# Reshaping a nanobody against orotate phosphoribosyltransferase

The starting design was a 121-residue nanobody modelled against the helices and loops of orotate phosphoribosyltransferase from *Bifidobacterium animalis* subsp. *lactis*. All structures and binding outcomes here were predicted by computer, not measured.

Target sequence: MTEALDTRFTQFLLESQALKFGSFTLKSGRQSPYFINAGAFDDGAKIATLGEFYAEKIQQEIAASNLAARIDTVFGPAYKGIPLAVATTIAMQHRFNASIGYTFDRKEKKDHGDGGTMVGKPLEDGMNVLLVDDVMTAGTAVREVVPKLKAQADVNIVGLVLSVDRMEKTKDSDLSAVQDVQREFGFPVFAIANVKEIFAAGRQLIGEHGQPYVTDEIAKAAEEYLTQYGA

Starting nanobody: EVQLVESGGGVVQPGGSLRLSCAASGFTVSSARMYWYRQAAGIERELIASISVFGKIHYVDSVKGRFTISRDNSENTMYLQMNSLRAEDTGLYYCAAFDLFAPPSESGYYWGQGTLVTVSS

Folding the sequences together gives this model.
Amino acid sequence: MTEALDTRFTQFLLESQALKFGSFTLKSGRQSPYFINAGAFDDGAKIATLGEFYAEKIQQEIAASNLAARIDTVFGPAYKGIPLAVATTIAMQHRFNASIGYTFDRKEKKDHGDGGTMVGKPLEDGMNVLLVDDVMTAGTAVREVVPKLKAQADVNIVGLVLSVDRMEKTKDSDLSAVQDVQREFGFPVFAIANVKEIFAAGRQLIGEHGQPYVTDEIAKAAEEYLTQYGA
Amino acid sequence: EVQLVESGGGVVQPGGSLRLSCAASGFTVSSARMYWYRQAAGIERELIASISVFGKIHYVDSVKGRFTISRDNSENTMYLQMNSLRAEDTGLYYCAAFDLFAPPSESGYYWGQGTLVTVSS
């Protein structure tokens, strides 16, 4: 039986225009058969729905024993992670009656490496912290925030939830950013959908013109793209 | 348990108007992409209009400017206002939906039974 979460999430990404299939020239100059705009979630309906998907993914991974059942706070790196952490915890309360904190950092330094940089639920020793982020290309945000968290308290980082795993090699390795982070930090990384699931869903989902979002041409381009750039 | 029930079809003269309704039960129309299809005799079912979860609307060229899709969340109902009807608009009209929050055991695609529209003098 097909698990529908990744398919439903793919439709949501298309509905919100966060995801487009086609032929795109990325900032790097690379040709891509898809484009993800993480900034597309800019109104209440979109960010609330995104939070619902994060909450459902979290609950699935808890039920599968892949993620710790006790989460004390959800951490969202500034700035894009802030509304994401808030929306996720709102959805956890509404859907699952789970009262979970949220925490985020400030980008501006007032005092090097100490407690003036965190907002929301204060971090305390022994807390289980779940990280959230949208799309991870190189793991830079994770590498910045993990030391910040550890400087505040002896916390347990129980995982990272992402919207999309692009499954692409990083600039400096044959591993994806997801694989690199898991190896480097030892906590699991979950994506609501990976890029292979997204293209498969696009073959099923019907676009505005009554045809699948992913045509045979786009599917071939995706296969070639992932052969060339995939981890 | 999920149902889509179309109504409002009938016989109308060219140039006339009809309003179709698609009443939903078992899911919330605000969480679904919704569609109107039509099927003329001997022809494959064609998409004619859709409304996204977030309100983005698309029409095929043959109905653009004449048909208006809308959604009333309080009535859990989608509508198709059809104006300036033509003989080629004759056919069976279906509503369909893809629910973002369908249970994992379901496809999430739901179809109505259809309502007949006949445009004849």

Numbering runs sequentially along each chain, without an antibody scheme.

The target's helical Glu15 formed a salt bridge with Arg33 of CDR1 and hydrogen bonds with Ser52 and the Val53 backbone of CDR2. The binder's Phe54, Phe98, Leu100 and Phe101 covered the surrounding helical surface. Along the target loop from Ile206 to Gly210, the binder's Tyr35, His58 and Tyr109 made hydrogen bonds, Lys56 made a salt bridge, and framework Leu47 added packing.

Each round began from the template, meaning the best design so far.

## Round 1: Arg33His, Ala102Tyr and Pro104Leu

With Arg33His in CDR1 and Ala102Tyr and Pro104Leu in CDR3, predicted affinity fell sharply. Arg33 had paired with target Glu15 and the Ala102 backbone had bonded to target Arg8, while Pro104 only grazed the target. No reliable pose emerged. Losing the salt bridge was a plausible cause, though the three effects could not be separated.

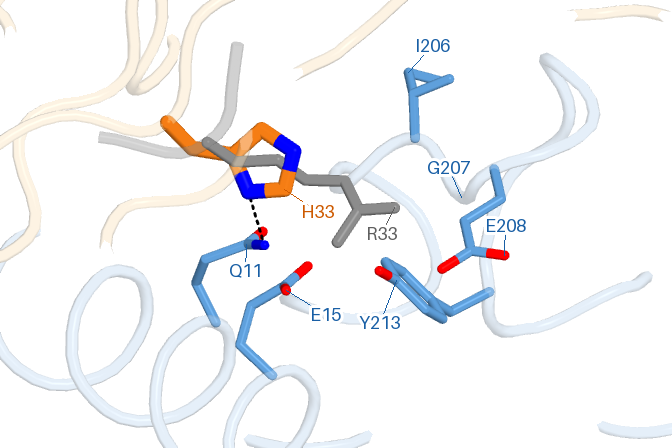
Arg33His near target Glu15 and Glu208, with the old side chain gray, the new one orange and target residues blue. Each close-up shows one of several predicted models, with close polar atoms joined by dashes; the description keeps to bonds found in a majority of the models.

## Round 2: Leu100Val

Leu100Val alone, in CDR3, caused a large fall in predicted affinity. Leucine had rested against target Gln11 and Phe12, with its backbone bonded to Arg8. The variant could not be placed confidently. Valine is also hydrophobic, but it is shorter and branches closer to the backbone, so reach and shape probably mattered.

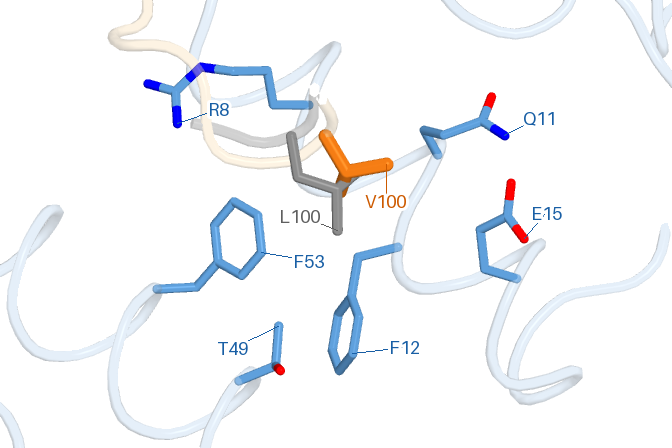
Leu100Val laid onto the template's pose, beside target Arg8, Gln11 and Phe12.

## Round 3: Arg33Asn

After Arg33Asn, predicted affinity dropped steeply, and the model found no dependable arrangement. Asparagine is short and neutral, so it could not reproduce arginine's salt bridge to target Glu15. Polarity alone appeared insufficient here.

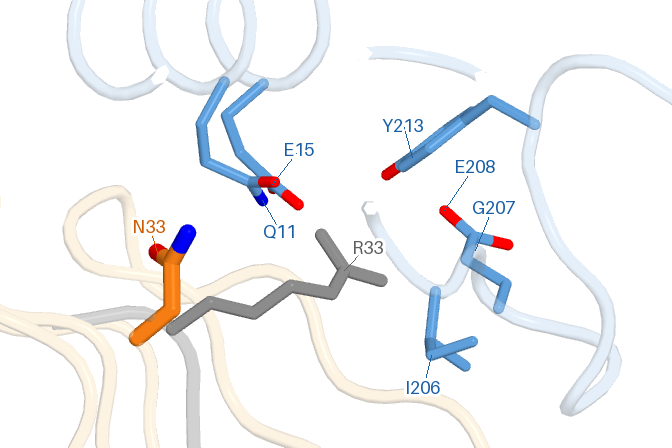
Arg33Asn with target Gln11, Glu15 and Glu208.

## Round 4: His58Leu, Asp99Gln and Leu100Tyr

Combining His58Leu in CDR2 with Asp99Gln and Leu100Tyr in CDR3 lowered predicted affinity greatly. His58 had hydrogen-bonded to target His209 and the Glu208 backbone, which a leucine side chain cannot do. Asp99 had only brushed target Arg8, and tyrosine may have crowded the space Leu100 occupied. Without a trustworthy pose, the cause stayed uncertain.

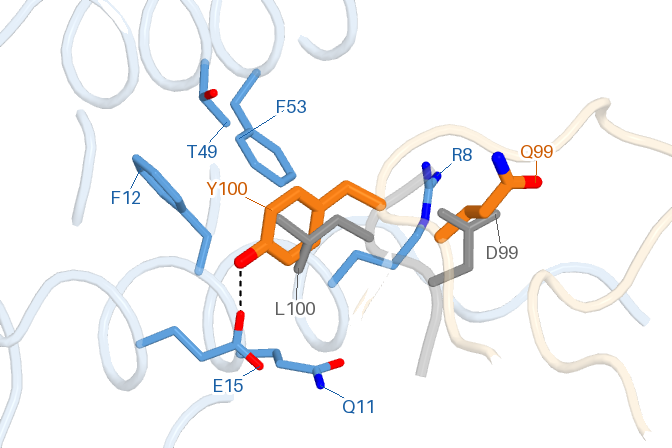
Leu100Tyr and Asp99Gln near target Arg8, Gln11 and Phe12.

## Round 5: His58Tyr and Phe101Ala

His58Tyr with Phe101Ala sent predicted affinity far below the template's and left the pose unresolved. In CDR3, Phe101 had lain against target Thr49 and Glu52. Alanine would cover little of that helix, although the simultaneous change beside target Glu208 and His209 could also have contributed.

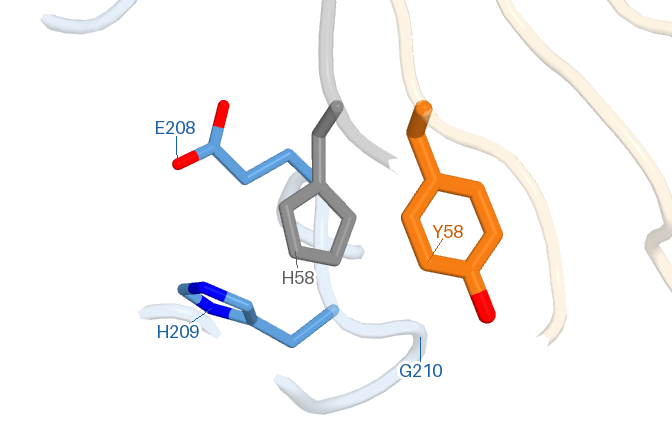
His58Tyr beside target Glu208, His209 and Gly210.

## Round 6: Phe98Trp and Leu100Tyr

Phe98Trp and Leu100Tyr enlarged two CDR3 side chains, and predicted affinity fell heavily. Phe98 had fitted against target Arg8, Gln11 and Leu205, with Leu100 on the same helix. No convincing complex resulted, perhaps because this surface lacked room for the added bulk. The starting design remained the template.

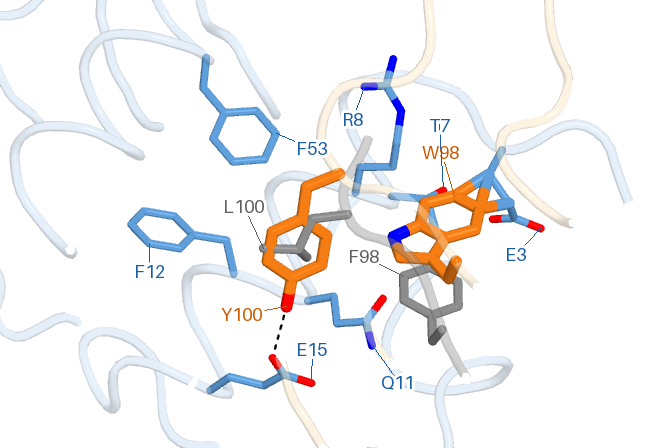
Phe98Trp and Leu100Tyr with target Arg8, Gln11 and Phe12.

## Round 7: Tyr109Met

Tyr109Met, in CDR3, raised predicted affinity sharply. Tyrosine had hydrogen-bonded to the backbone of target Ile206, whereas methionine scarcely reached that residue, so the local contacts did not explain the gain.

Elsewhere, the binder's Tyr35 settled against target Ile206, Ser50 bonded to the target's Glu208 backbone, and the Phe98 backbone bonded to target Gln11. Ser52 lost its bond to target Glu15. The flexible methionine may have let the binder seat itself differently. This variant became the template.

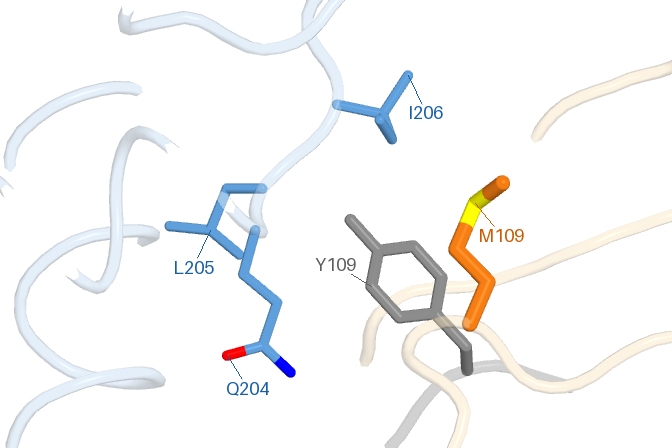
Tyr109Met beside target Gln204, Leu205 and Ile206.

## Round 8: Glu106Gln and Met109Tyr

Glu106Gln in CDR3, together with the reversal Met109Tyr, brought a steep fall in predicted affinity. Glu106 had made no stable contact, Gln106 only skimmed target Glu3, and the restored tyrosine held no steady contact. The hydrogen bonds recently gained by Ser50 and Phe98 disappeared, while Ser52 again bonded to target Glu15, suggesting a drift toward the original seating. The template kept Met109.

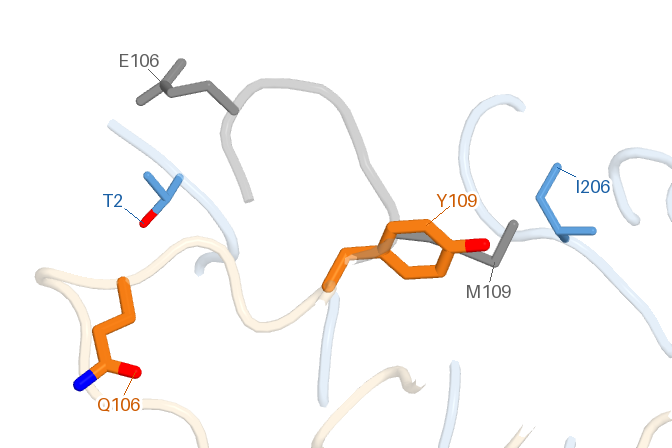
Met109Tyr and Glu106Gln with target Thr2 and Ile206.

## Round 9: Ser52Gly, His58Tyr and Glu106Gln

With Ser52Gly and His58Tyr in CDR2, plus Glu106Gln, predicted affinity rose. Position 52 stayed at the fringe of target Glu15, and position 106 still lacked a steady partner. Tyr58 preserved histidine's packing against target Glu208 and His209 but lost the hydrogen bond to His209, and Phe98 stopped packing against target Ile206.

These contacts offered no clear reason for the gain. Because Tyr58 was tolerated here, Phe101Ala became the likelier culprit in round 5. All three substitutions were carried forward.

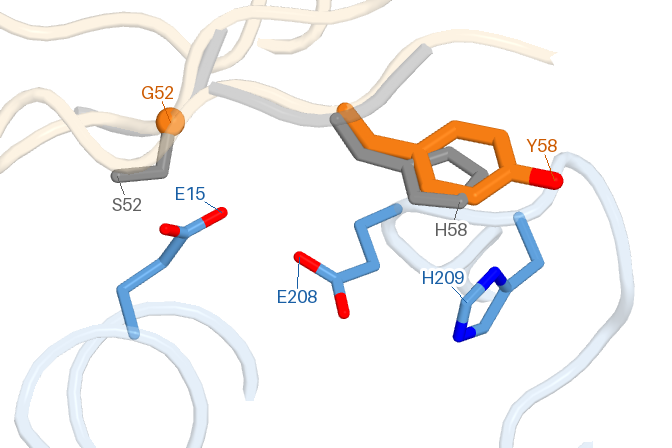
His58Tyr and Ser52Gly near target Glu15, Glu208 and His209.

## Round 10: Gly108Ala and Met109Tyr

The neighboring CDR3 substitutions Gly108Ala and Met109Tyr lifted predicted affinity. Glycine had lacked a lasting contact, but Ala108 nestled against target Glu3 and Arg8 and bonded to Glu3 through its backbone. Tyr109 replaced methionine's packing against target Ile206 with a hydrogen bond to that residue's backbone, and also leaned on Glu3.

The binder's Phe98 reached Glu3 too, Ser107 bonded to the target's Met1 backbone, and the Ala102 backbone bonded to target Arg8, although Tyr35 lost its packing against Ile206. Alanine restricts a backbone more than glycine does and may have steadied CDR3 in a shape that suited tyrosine, but it was not tested alone. Both substitutions entered the template.

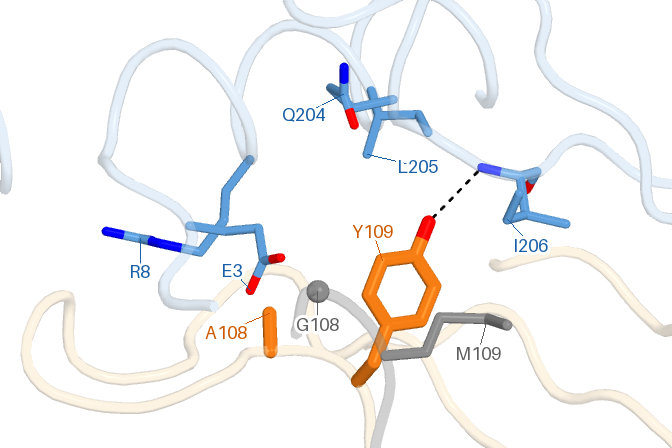
Gly108Ala and Met109Tyr with target Glu3, Arg8 and Ile206.

## Round 11: Tyr35Lys, Tyr58Phe and Phe98Trp

Tyr35Lys, Tyr58Phe and Phe98Trp, one in each CDR, cut predicted affinity severely. Phe58 and Trp98 kept their predecessors' partners, but Lys35 lost tyrosine's hydrogen bond to the target's Ile206 backbone. The binder's Leu47 also let go of target Gly210, and the Ser50 and Ser107 hydrogen bonds vanished. The pattern pointed toward position 35 without isolating it.

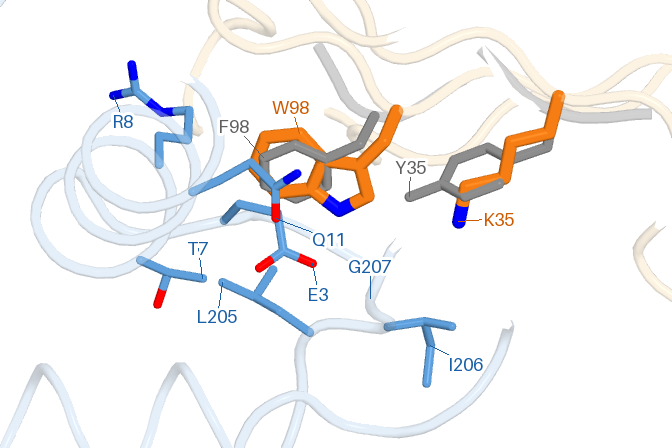
Phe98Trp and Tyr35Lys near target Arg8, Gln11, Leu205 and Ile206.

## Round 12: Tyr35Leu, Leu100Glu and Ser107Thr

When Tyr35Leu, Leu100Glu and Ser107Thr were combined, predicted affinity plunged, and no credible pose remained. Leucine lacked the hydroxyl that Tyr35 had offered target Ile206. Glutamate would put a charge where Leu100 had met target Phe12 and Phe53, probably a poor match. Threonine could in principle preserve serine's bond to target Met1, but its effect was unknown.

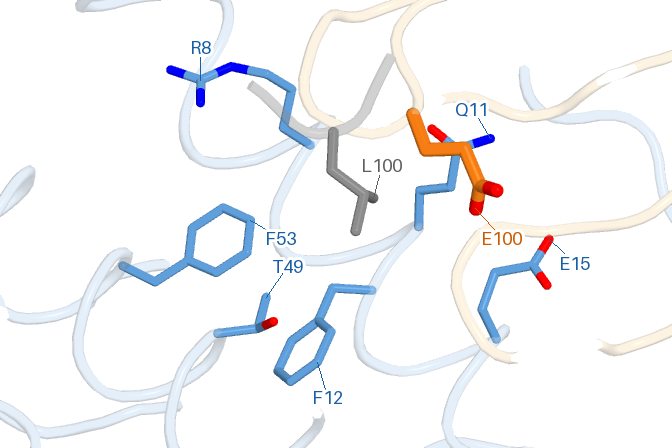
Leu100Glu beside target Gln11, Phe12 and Phe53.

## Round 13: Ser50Arg

Ser50Arg, in CDR2, produced a large drop in predicted affinity. The small serine had bonded to the backbone of target Glu208. Arginine might seem a natural partner for glutamate, but the variant had no reliable placement, suggesting that it was too bulky so near the target loop.

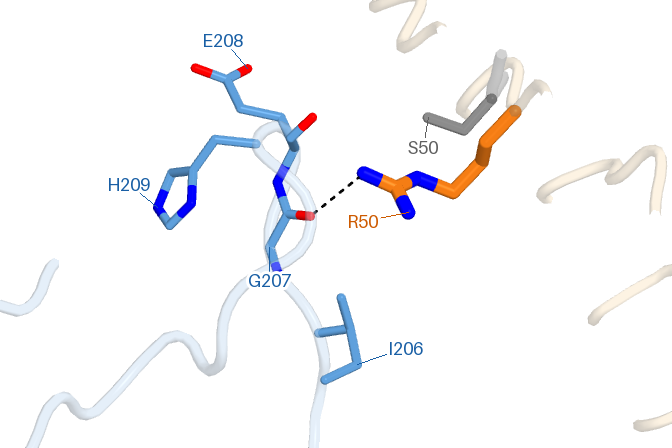
Ser50Arg beside the target loop from Ile206 to His209.

## Round 14: Arg33Tyr

With Arg33Tyr, predicted affinity fell far. The ring lay against target Gln11 and Glu15 but could not replace the salt bridge, and arginine's contact with target Glu208 was gone. The binder's Tyr35 and Ser50 lost their bonds to the target loop, and Leu47 lost its packing against target His209. Arginine thus seemed to support contacts with both helix and loop.

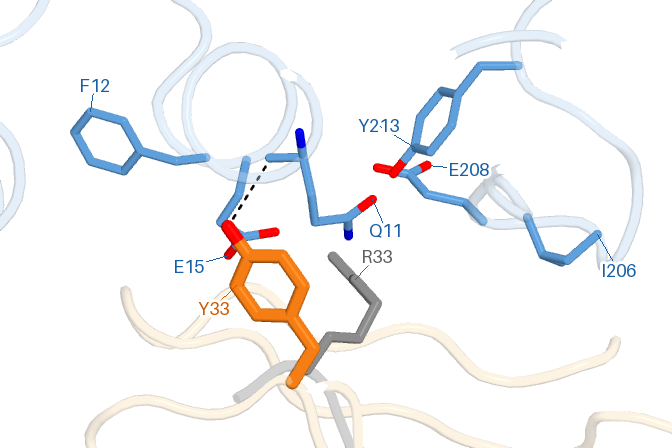
Arg33Tyr among target Gln11, Glu15 and Glu208.

## Round 15: Arg33Lys and Phe54His

Pairing Arg33Lys with Phe54His in CDR2 greatly reduced predicted affinity. Lysine kept the salt bridge to target Glu15 and added a hydrogen bond to Tyr213, yet no longer rested on Glu208. The same loop contacts disappeared as in round 14. The smaller, more polar His54 lost phenylalanine's contact with target Phe12. Either substitution could have been responsible, but retaining the salt bridge did not rescue the pair.

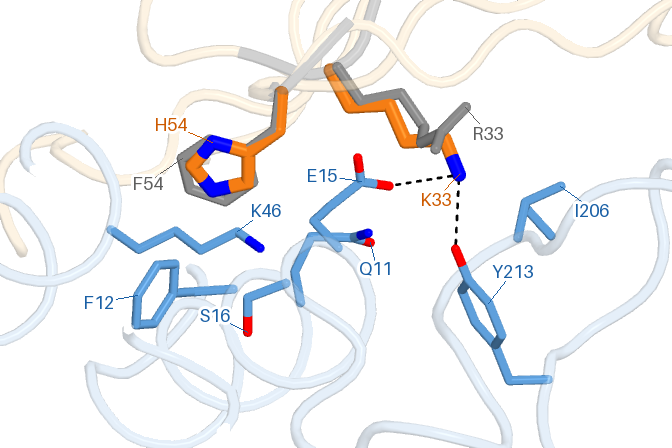
Phe54His and Arg33Lys with target Phe12, Glu15 and Tyr213.

## The resulting design

The round 10 template was the best overall, with predicted affinity far above the start and a confidently modelled interface. It carried Ser52Gly, His58Tyr, Glu106Gln and Gly108Ala, while position 109 had returned to tyrosine.

Final nanobody: EVQLVESGGGVVQPGGSLRLSCAASGFTVSSARMYWYRQAAGIERELIASIGVFGKIYYVDSVKGRFTISRDNSENTMYLQMNSLRAEDTGLYYCAAFDLFAPPSQSAYYWGQGTLVTVSS

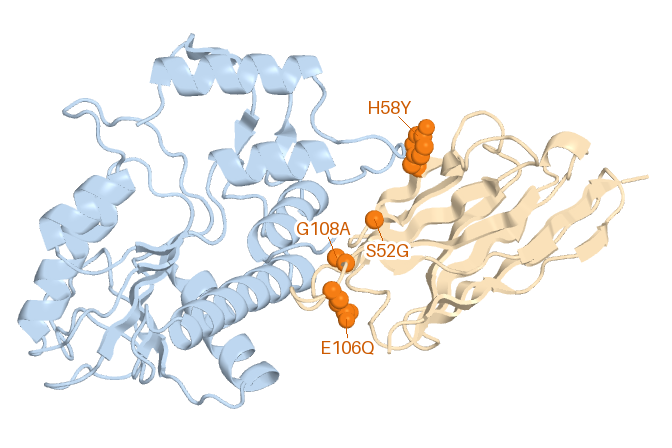
The final complex, with the target pale blue, the binder pale orange and side chains that differ from the start as orange spheres.

## What this target wants from a binder

On the helical surface, the predictions favored arginine at binder position 33, opposite target Glu15, and leucine at 100, against target Phe12 and Phe53. Phenylalanines at 54, 98 and 101 completed that patch, though they were changed only in combinations.

Along the target loop, they favored hydrogen bond donors, namely the binder's Tyr35 and a small Ser50, with an aromatic ring at 58. Lys56 paired with target Glu208 but was never varied. The binder's Ala108 and Tyr109 together extended the interface toward target Glu3, and the preferred residue at 109 appeared to depend on its surroundings.

The predictions argued against replacing Arg33, shortening Leu100 or putting a bulky residue at 50. Less directly, they disfavored charge or extra bulk at 100, tryptophan at 98, and removing the rings at 35 and 101.